# Antibody edits against a Streptomyces HEPN domain

The target is a SAV-6107-like HEPN domain-containing protein from Streptomyces, and the sequence used may cover just one of its domains. The binding site is a largely helical surface, rich in arginine and aspartate, with adjoining stretches of loop. The binder is an antibody Fv made of VH and VL chains.

Target sequence: MTTIRPAAPVPSARTPRLPAPLPPPQPSASTPEELLAAADRLLGTATASTTGVWPRAVALLLRHALEEALRRYWRARTPQLARCSPHAQSLCLESYADPETARRWSTTWAGLSRACHYHGYELAPTYAELCAWRDDVDRVIGALARRTR

Starting design: VH: EVQLQESGPSLVKPSQTLSLTCSVTGDTATSGQGSWIRKFPGNKLEYMGYILGLGDTYYHPSLKSRISITRDTSKNQHYLQLSSVTTEDTATYYCANWRLQYWGEGTLVTVSA VL: DIVLTQSPATLSVTPGDSVSLSCRASQSVDDRLHWYQQKSHESPRLLIKYAENLVSGIPSRFSGSGSGTDFTLSINSVETEDFGMYFCQQSYQKPPTFGGGTKLEIK

Predicted starting complex, target first:
């Protein structure tokens, strides 16, 4: 008898049915390497102006590549973690990856997240900043791929 | 599959300007950005500089007074100009993308009277 | 400038041998050390990035190790297509610099 039914608040007349169990997460259609290549294509054709949507698009692709690299890493080791938020996955990374890879993932992800959400009162990321983040994403993808079995 | 090809004169006289073109074909992700490297006799490699997609450049400090790297994104090309050459500038010149992952075949440039 | 010293200058081996090529930096370059192969009349080819990360499409007999100042490129069971020049390159500090190269040749 290991299950105890919790006492629940009185449900409203509109209590929804419990949803069906979620299916296992499916892998992204794009690999981290493909997402990085897409970011490179934008960087290679970008204008000098930062007023268009291209800096945000680059930042979104780079952040997506970083998140997918981490999901791929956990799918190979602890699939349940691959279903968690990027934040939860990153907290566990320090325990299993070398400290520098974990720190680089977190720092780069944070910078890219700010770049994805900048507003009119904030400066858009510069071309140099995007290129530096791109390089750090490439390093993290490679480091995590080497440790994936 | 990205392919890079250097073109330009194989012989340049001292005090003239060396001008080379890098043409990029295949995946255009590197269009308009790239770098130049040269290999001296004796296999010494020297990084010369880069140009990024928005036109930002970096030049090796020893070359900064003589070097110019430019690009034409519509032609998928980037260019090297090295002024006031001497025989010490004789080398095989390579173009590459700015991350040095894809390189051209190289072109030998001889500086001789 | 950061000087990279490669040793030996020439390494003569028989196919099937396993070899190690050394690159020593004049100061720490962290993990920003990369390895290239250049065969006669060919473009340089990137093998290893960030000291240990094998580039996609490069045979698994190639591996890299090291950090800081001492780095090693290893080839497990050399094949005939592996003969040529090998260069290390640092991207820790501008300007990027290259080692003097190691020539891998058939004994």
């Amino acid at each position: 008898m290991t299950t105890i039914r919790p006492a629940a608040p009185v449900p409203s007349a509109r209590t929804p049915r419990l949803p069906a169990p979620l299916p296992p997460p499916q892998p992204s259609a794009s690999t981290p390497e493909e997402l990085l290549a897409a970011a490179d294509r934008l960087l290679g054709t970008a204008t000098a102006s930062t007023t268009g949507v291209w800096p945000r698009a680059v930042a979104l692709l780079l952040r997506h590549a970083l998140e997918e690299a981490l999901r791929r890493y956990w799918r190979a080791r602890t699939p349940q973690l691959a279903r968690c938020s990027p934040h939860a996955q990153s907290l566990c990374l320090e325990s299993y990856a070398d400290p520098e890879t974990a720190r680089r993932w977190s720092t780069t992800w944070a910078g890219l997240s700010r770049a994805c959400h900048y507003h009119g009162y904030e400066l858009a990321p510069t071309y140099a900043e995007l290129c530096a983040w791109r390089d750090d994403v490439d390093r993290v993808i490679g480091a995590l791929a080497r440790r994936t079995r | 599959e990205v392919q890079l090809q250097e073109s330009g004169p194989s012989l340049v006289k001292p005090s003239q300007t060396l001008s080379l073109t890098c043409s990029v074909t295949g995946d255009t992700a590197t269009s308009g950005q790239g770098s130049w490297i040269r290999k001296f006799p004796g296999n010494k490699l020297e990084y010369m500089g880069y140009i990024l997609g928005l036109g930002d450049t970096y030049y090796h400090p020893s070359l900064k007074s003589r070097i110019s790297i430019t690009r034409d994104t519509s032609k998928n090309q980037h260019y090297l100009q090295l002024s006031s050459v001497t025989t010490e500038d004789t080398a095989t010149y390579y173009c590459a993308n700015w991350r040095l992952q894809y390189w051209g075949e190289g072109t030998l440039v001889t500086v001789s009277a | 400038d950061i000087v990279l010293t490669q040793s030996p200058a020439t390494l003569s081996v028989t196919p099937g041998d396993s070899v190690s090529l050394s690159c020593r930096a004049s100061q720490s370059v962290d993990d920003r050390l990369h390895w290239y192969q250049q065969k006669s009349h060919e473009s340089p080819r990137l093998l290893i990035k960030y000291a240990e990360n094998l580039v996609s499409g490069i045979p698994s007999r190639f591996s890299g190790s090291g950090s800081g100042t001492d780095f090693t490129l290893s080839i497990n069971s050399v094949e005939t297509e592996d003969f040529g020049m090998y260069f290390c390159q640092q991207s820790y500090q501008k300007p990027p610099t290259f080692g003097g190269g190691t020539k891998l040749e058939i004994k």

All structures and effects on binding described here come from computational prediction, not from laboratory measurement. Residues are numbered sequentially along each chain, without an antibody numbering scheme. Binder residues are marked VH or VL.

In the starting model, VH lies against target Asp40, Arg41, the loop from Ala46 to Ala48, Trp54, Tyr127, Cys131 and Arg134. VL follows the target helix from Asp135 to Arg146. Each trial edits the current lead, meaning the best design so far, and is compared with it.

## The VL loops and CDR-H1

Trial 1 is VL Arg32→His. This CDR-L1 arginine forms a salt bridge with target Asp136 and rests against target Arg139 despite their like charges. In summary, the edit is a predicted setback. The variant has no reliable pose, so its contacts are unknown. Histidine is shorter and mostly uncharged, and giving up the salt bridge probably costs more than is gained by easing the repulsion.

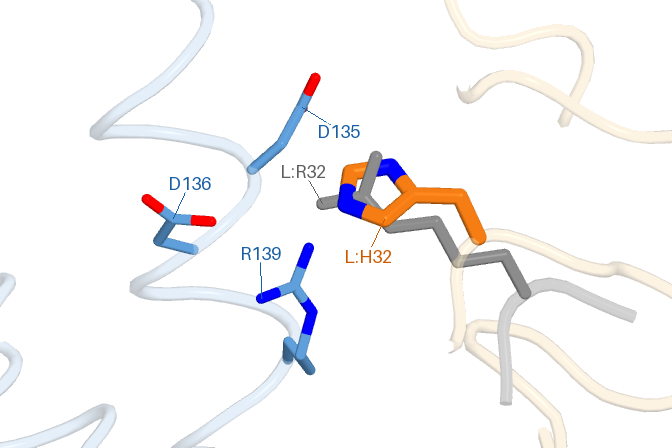
VL Arg32→His near target Asp135, Asp136 and Arg139, with the old side chain in gray, the new one in orange and target residues in blue. The close-ups each come from a single predicted structure, whose polar contacts are dashed; only those that persist from model to model count as bonds in the text.

Trial 2 is VL Asn53→Tyr, in CDR-L2, where the asparagine sits against target Gly142. Compared with the current lead, the variant is predicted to bind less well. Its placement on the target is uncertain. Glycine lets a partner come close to the helix backbone, and a tyrosine ring may be too bulky for so close an approach.

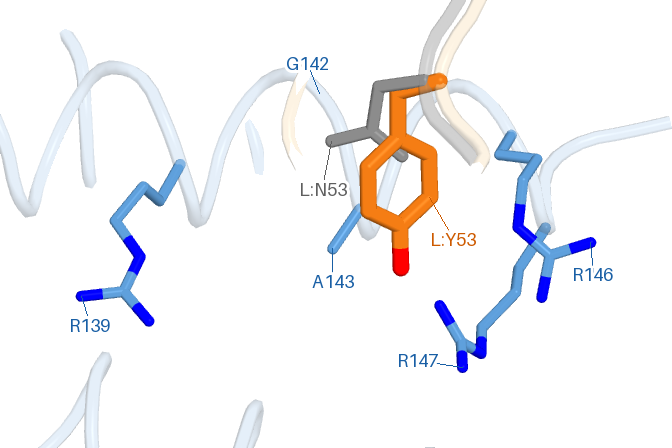
VL Asn53→Tyr, laid onto the earlier design's pose, with target Arg139, Gly142, Ala143, Arg146 and Arg147.

Trial 3 is VH Ser31→Asp + VL Tyr50→His. The serine only grazes target Gly44, while the tyrosine hydrogen-bonds to target Asp135 and lies against Arg139. The predicted affinity of the pair trails that of the current lead. No dependable pose emerges. Histidine offers a smaller ring with less reach, but the new VH charge could also contribute, and the two effects cannot be separated.

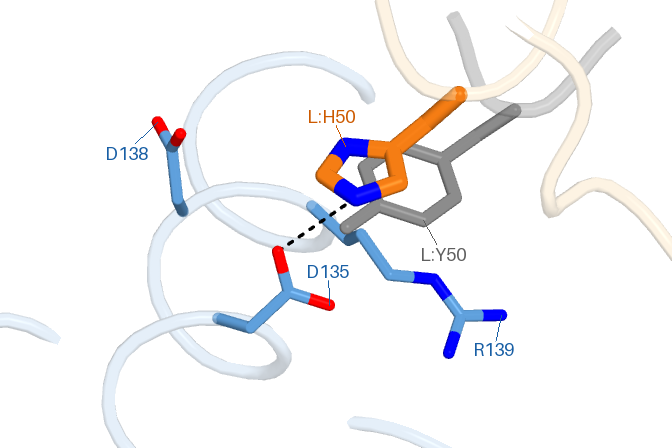
VL Tyr50→His with target Asp135, Asp138 and Arg139.

Trial 4 is VH Ala29→Asn + VL Asn53→Asp. The alanine is tucked against target Asp40 and Arg41, and the asparagine against target Gly142. Taken together, the edits are a computed setback. The model cannot place this variant with confidence. A larger polar group may crowd the first contact, or a carboxylate may be hard to accommodate against the helix at the second.

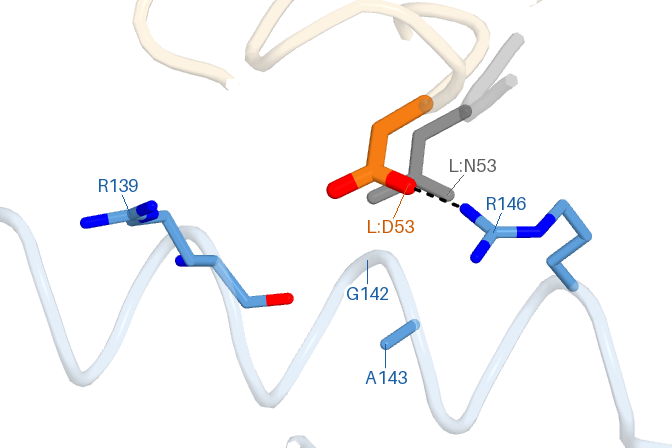
VL Asn53→Asp with target Arg139, Gly142, Ala143 and Arg146.

Trial 5 is VL Tyr50→Arg, replacing the ring that touches target Asp135 and Arg139. Its binding is predicted to be far worse than that of the current lead. There is no trustworthy pose to inspect. Arginine could in principle pair with the aspartate, but it would also put a flexible positive group beside target Arg139, where a neutral ring had been.

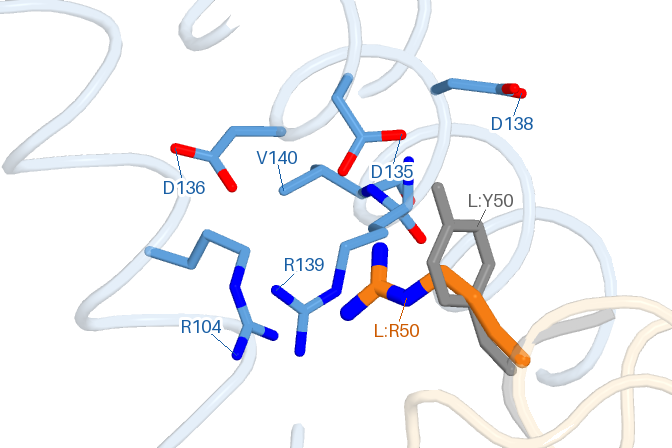
VL Tyr50→Arg, laid onto the earlier design's pose, with target Arg104, Asp135, Asp136, Asp138, Arg139 and Val140.

Trial 6 is VL Tyr50→Asp, which puts the opposite charge at the same contact with target Asp135 and Arg139. The modelled affinity falls far short of the current lead's. The pose is again unresolved. Aspartate might attract Arg139, but it is short and would lie near target Asp135 and Asp138. With both charges faring badly, this mixed patch seems to prefer a broad, neutral side chain. The starting design remains the current lead.

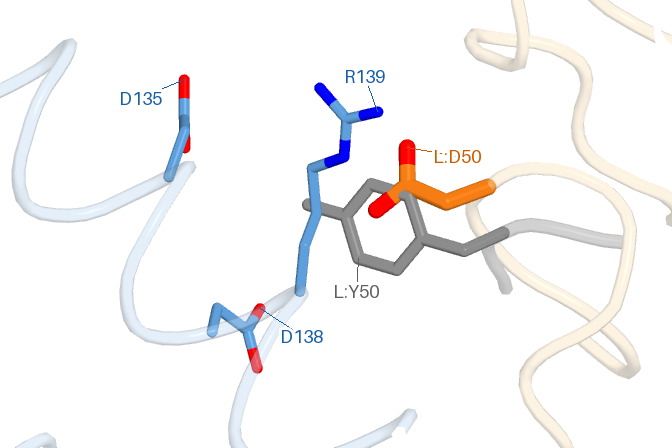
VL Tyr50→Asp with target Asp135, Asp138 and Arg139.

## CDR-H2, CDR-H3 and the adjoining VL contact

Trial 7 is VH Leu52→Asp, at a CDR-H2 position that rests on target Tyr127. The predicted result is an improvement, and the variant becomes the current lead. The aspartate still lies against Tyr127, while VH Leu54 loses its contact with target Trp54. No new bond from the aspartate explains the gain, though a shorter, polar side chain may let the loop settle more comfortably.

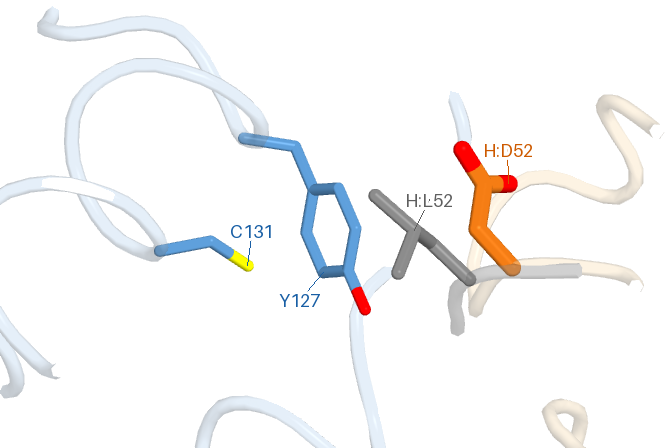
VH Leu52→Asp with target Tyr127 and Cys131.

Trial 8 is VL Tyr50→Val. In the current lead, this tyrosine lies across target Asp138 and Arg139, and its earlier hydrogen bond to Asp135 is no longer seen. Set against that lead, the variant is expected to bind far more weakly. It yields no credible pose. Valine carries no charge, so neutrality alone appears insufficient, and the size and flat face of the ring probably matter.

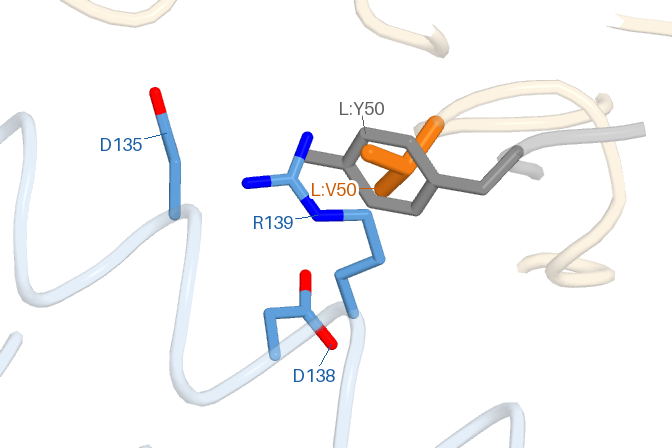
VL Tyr50→Val with target Asp135, Asp138 and Arg139.

Trial 9 is VH Gly53→Leu. The glycine makes a backbone hydrogen bond to target Tyr127. The computed affinity with leucine lies far below that of the current lead. How the variant would sit is unclear. Glycine needs little room and allows backbone angles that other residues resist, so leucine may crowd the target or bend the loop away from that bond.

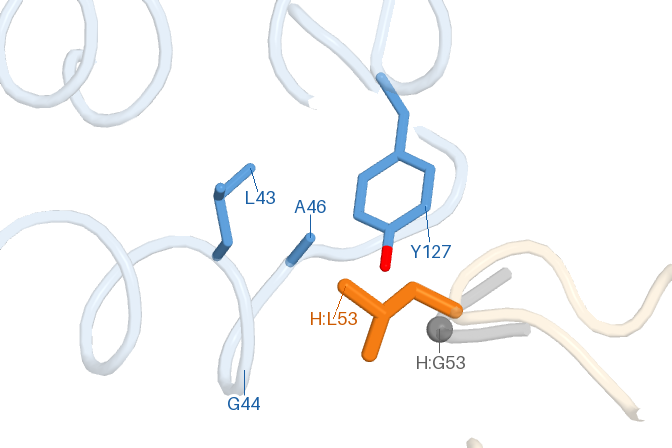
VH Gly53→Leu, laid onto the earlier design's pose, with target Leu43, Gly44, Ala46 and Tyr127.

Trial 10 is VH Trp98→Tyr + VH Arg99→Leu, both in CDR-H3. The tryptophan covers target Cys131. The arginine lies against the like-charged target Arg134 and forms a salt bridge with Asp135, whereas its partner in the starting design was Asp40. Overall, the pair is a large predicted setback. No firm pose is found. Leucine cannot keep the salt bridge and tyrosine offers less surface than tryptophan, so either edit or both could be responsible.

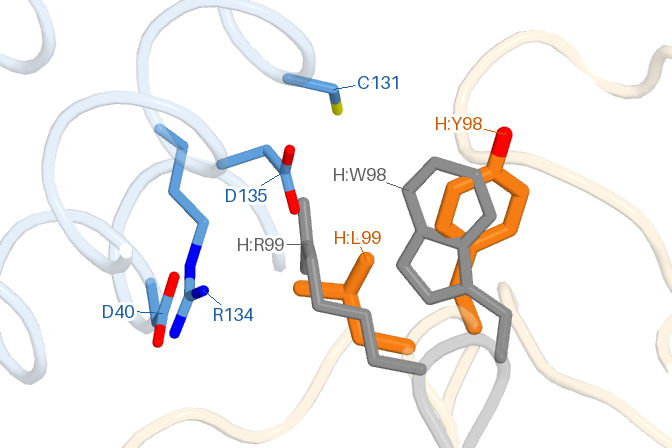
VH Trp98→Tyr + VH Arg99→Leu with target Asp40, Cys131, Arg134 and Asp135.

## CDR-H1 and the flank of CDR-H2

Trial 11 is VH Thr30→Phe + VH Asp56→Asn. Neither original residue is in steady contact with the target. The variant is predicted to bind better than the current lead and takes its place, carrying all of its VH edits forward, including Asp52. The new residues make no lasting target contact either. Elsewhere, VH Trp98 gains a contact with target Tyr127, and VL Lys49 stops packing against target Asp138, though their salt bridge remains. The benefit may be indirect, through loop shape or the removal of a negative charge, and neither edit can be credited alone.

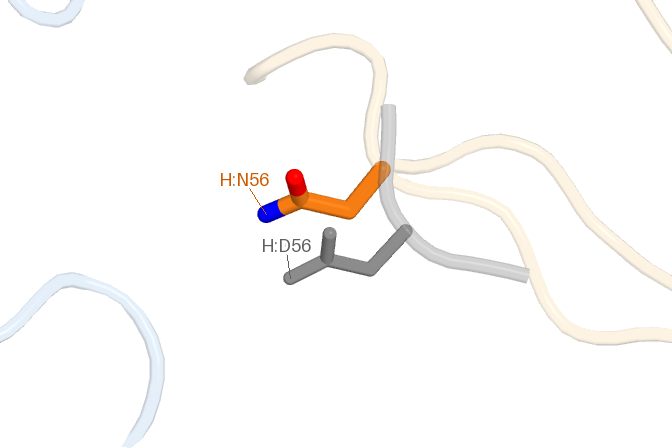
VH Asp56→Asn, with no target residue close enough to be drawn.

Trial 12 is VH Tyr58→Phe, which removes a hydroxyl from a CDR-H2 residue with no consistent target contact. The predicted affinity roughly equals that of the current lead, and the edit is not kept. Phenylalanine also stays clear of the target, which suggests that the hydroxyl contributes little to binding.

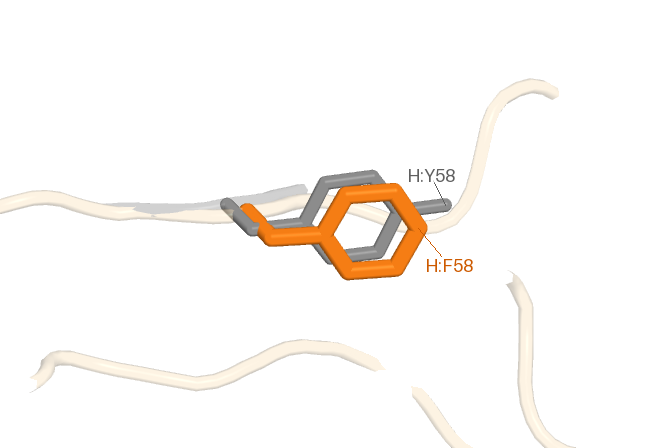
VH Tyr58→Phe, with no target residue near enough to be shown.

## The VH loops and CDR-L2

Trial 13 is VH Leu54→His + VL Tyr50→Asn. The leucine lies against target Ala46, Thr47 and Tyr127, and the tyrosine against target Asp138 and Arg139. In sum, the prediction is a large setback. The histidine hydrogen-bonds to the backbone of Thr47 and touches Ala48 and Tyr127, while the asparagine keeps only the Arg139 contact. The pose shifts, VH Trp98 leaves target Tyr127, and VL Asn53 loses a hydrogen bond to the backbone of target Arg139. The new bond apparently does not offset these losses. Removing the VL ring could account for the result, given the single edits there, so the histidine's own effect is unknown.

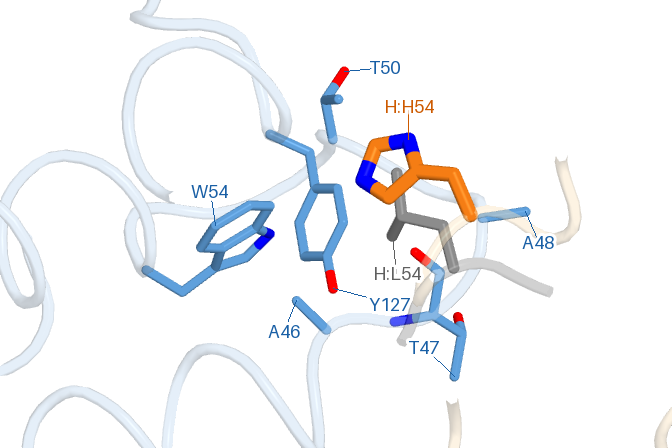
VH Leu54→His with target Ala46, Thr47, Ala48, Thr50, Trp54 and Tyr127.

Trial 14 is VH Asp27→Pro + VL Tyr50→Arg. The aspartate forms a salt bridge with target Arg41, and the tyrosine spans target Asp138 and Arg139. Measured against the current lead only in the model, binding is judged far worse. The variant cannot be positioned reliably. Proline cannot make the salt bridge and constrains the backbone, but the VL edit was already very damaging alone in trial 5, so this says little about proline itself.

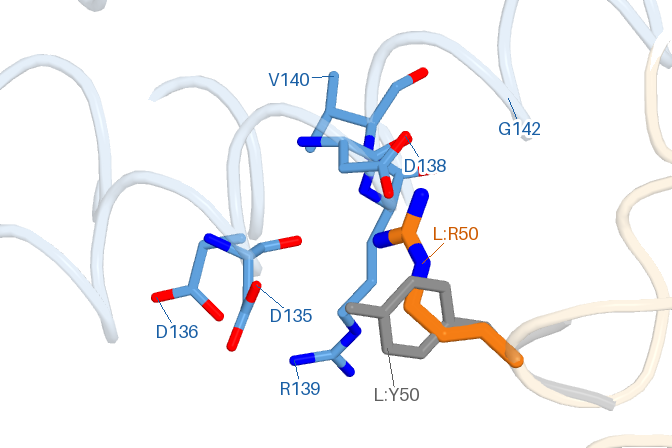
VL Tyr50→Arg, laid onto the earlier design's pose, with target Asp135, Asp136, Asp138, Arg139, Val140 and Gly142.

Trial 15 is VL Leu54→Arg, at a CDR-L2 position that just brushes target Arg149. The expected affinity is about level with that of the current lead, which stays unchanged. The arginine makes no steady target contact. It can probably turn toward solvent at this edge, avoiding the like charge but adding nothing.

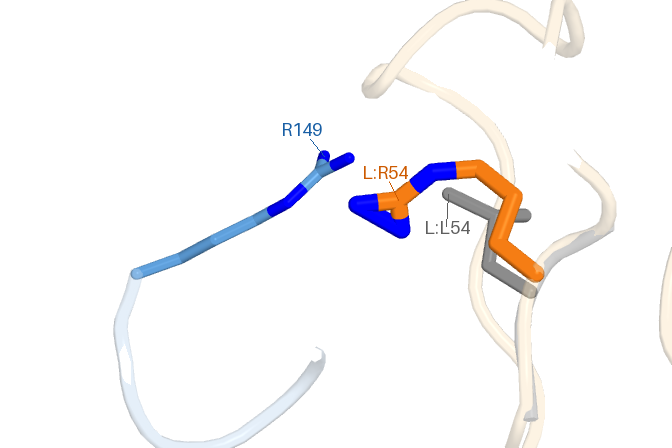
VL Leu54→Arg with target Arg149.

## The complete interface

The best design overall is the one from trial 11, carrying VH Thr30→Phe + VH Leu52→Asp + VH Asp56→Asn with VL unchanged. It is predicted to bind far better than the starting design, and its modelled interface is moderately confident.

Final design: VH: EVQLQESGPSLVKPSQTLSLTCSVTGDTAFSGQGSWIRKFPGNKLEYMGYIDGLGNTYYHPSLKSRISITRDTSKNQHYLQLSSVTTEDTATYYCANWRLQYWGEGTLVTVSA VL: DIVLTQSPATLSVTPGDSVSLSCRASQSVDDRLHWYQQKSHESPRLLIKYAENLVSGIPSRFSGSGSGTDFTLSINSVETEDFGMYFCQQSYQKPPTFGGGTKLEIK

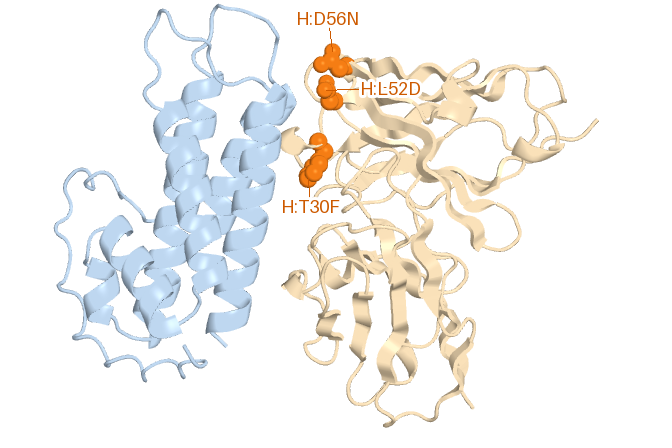
The whole final complex, with the target in pale blue, the binder in pale orange and side chains that differ from the start as orange spheres.

Along the target helix from Asp135 to Arg146, the predictions favor a large, neutral aromatic at VL 50, where tyrosine outperforms every replacement tried. They also favor a long, positive side chain at VL 32 for target Asp136. A compact amide suits VL 53, which in the final model touches target Gly142 and hydrogen-bonds to Arg146 and the backbone of Arg139. Salt bridges left untested surround these positions: VL Asp31 with target Arg104 and Arg139, VL Lys49 with Asp138, and VL Glu52 with Arg146.

Around target Tyr127, the predictions favor glycine at VH 53 and aspartate over leucine at VH 52. They support keeping VH Trp98 and Arg99 as a pair, covering target Tyr127 and Cys131 and bridging to Asp135. VH Asp27, Ala29 and Leu54 hold the region from target Asp40 to Thr47, though none was edited alone. Outside the contacts, VH Phe30 and Asn56 are favored together, while the edits at VH 58 and VL 54 make little difference.

The changes to avoid, according to the predictions, are a small or charged residue at VL 50, a bulky one at VH 53 or VL 53, and the loss of an arginine that pairs with a target aspartate, even when it lies beside a like charge.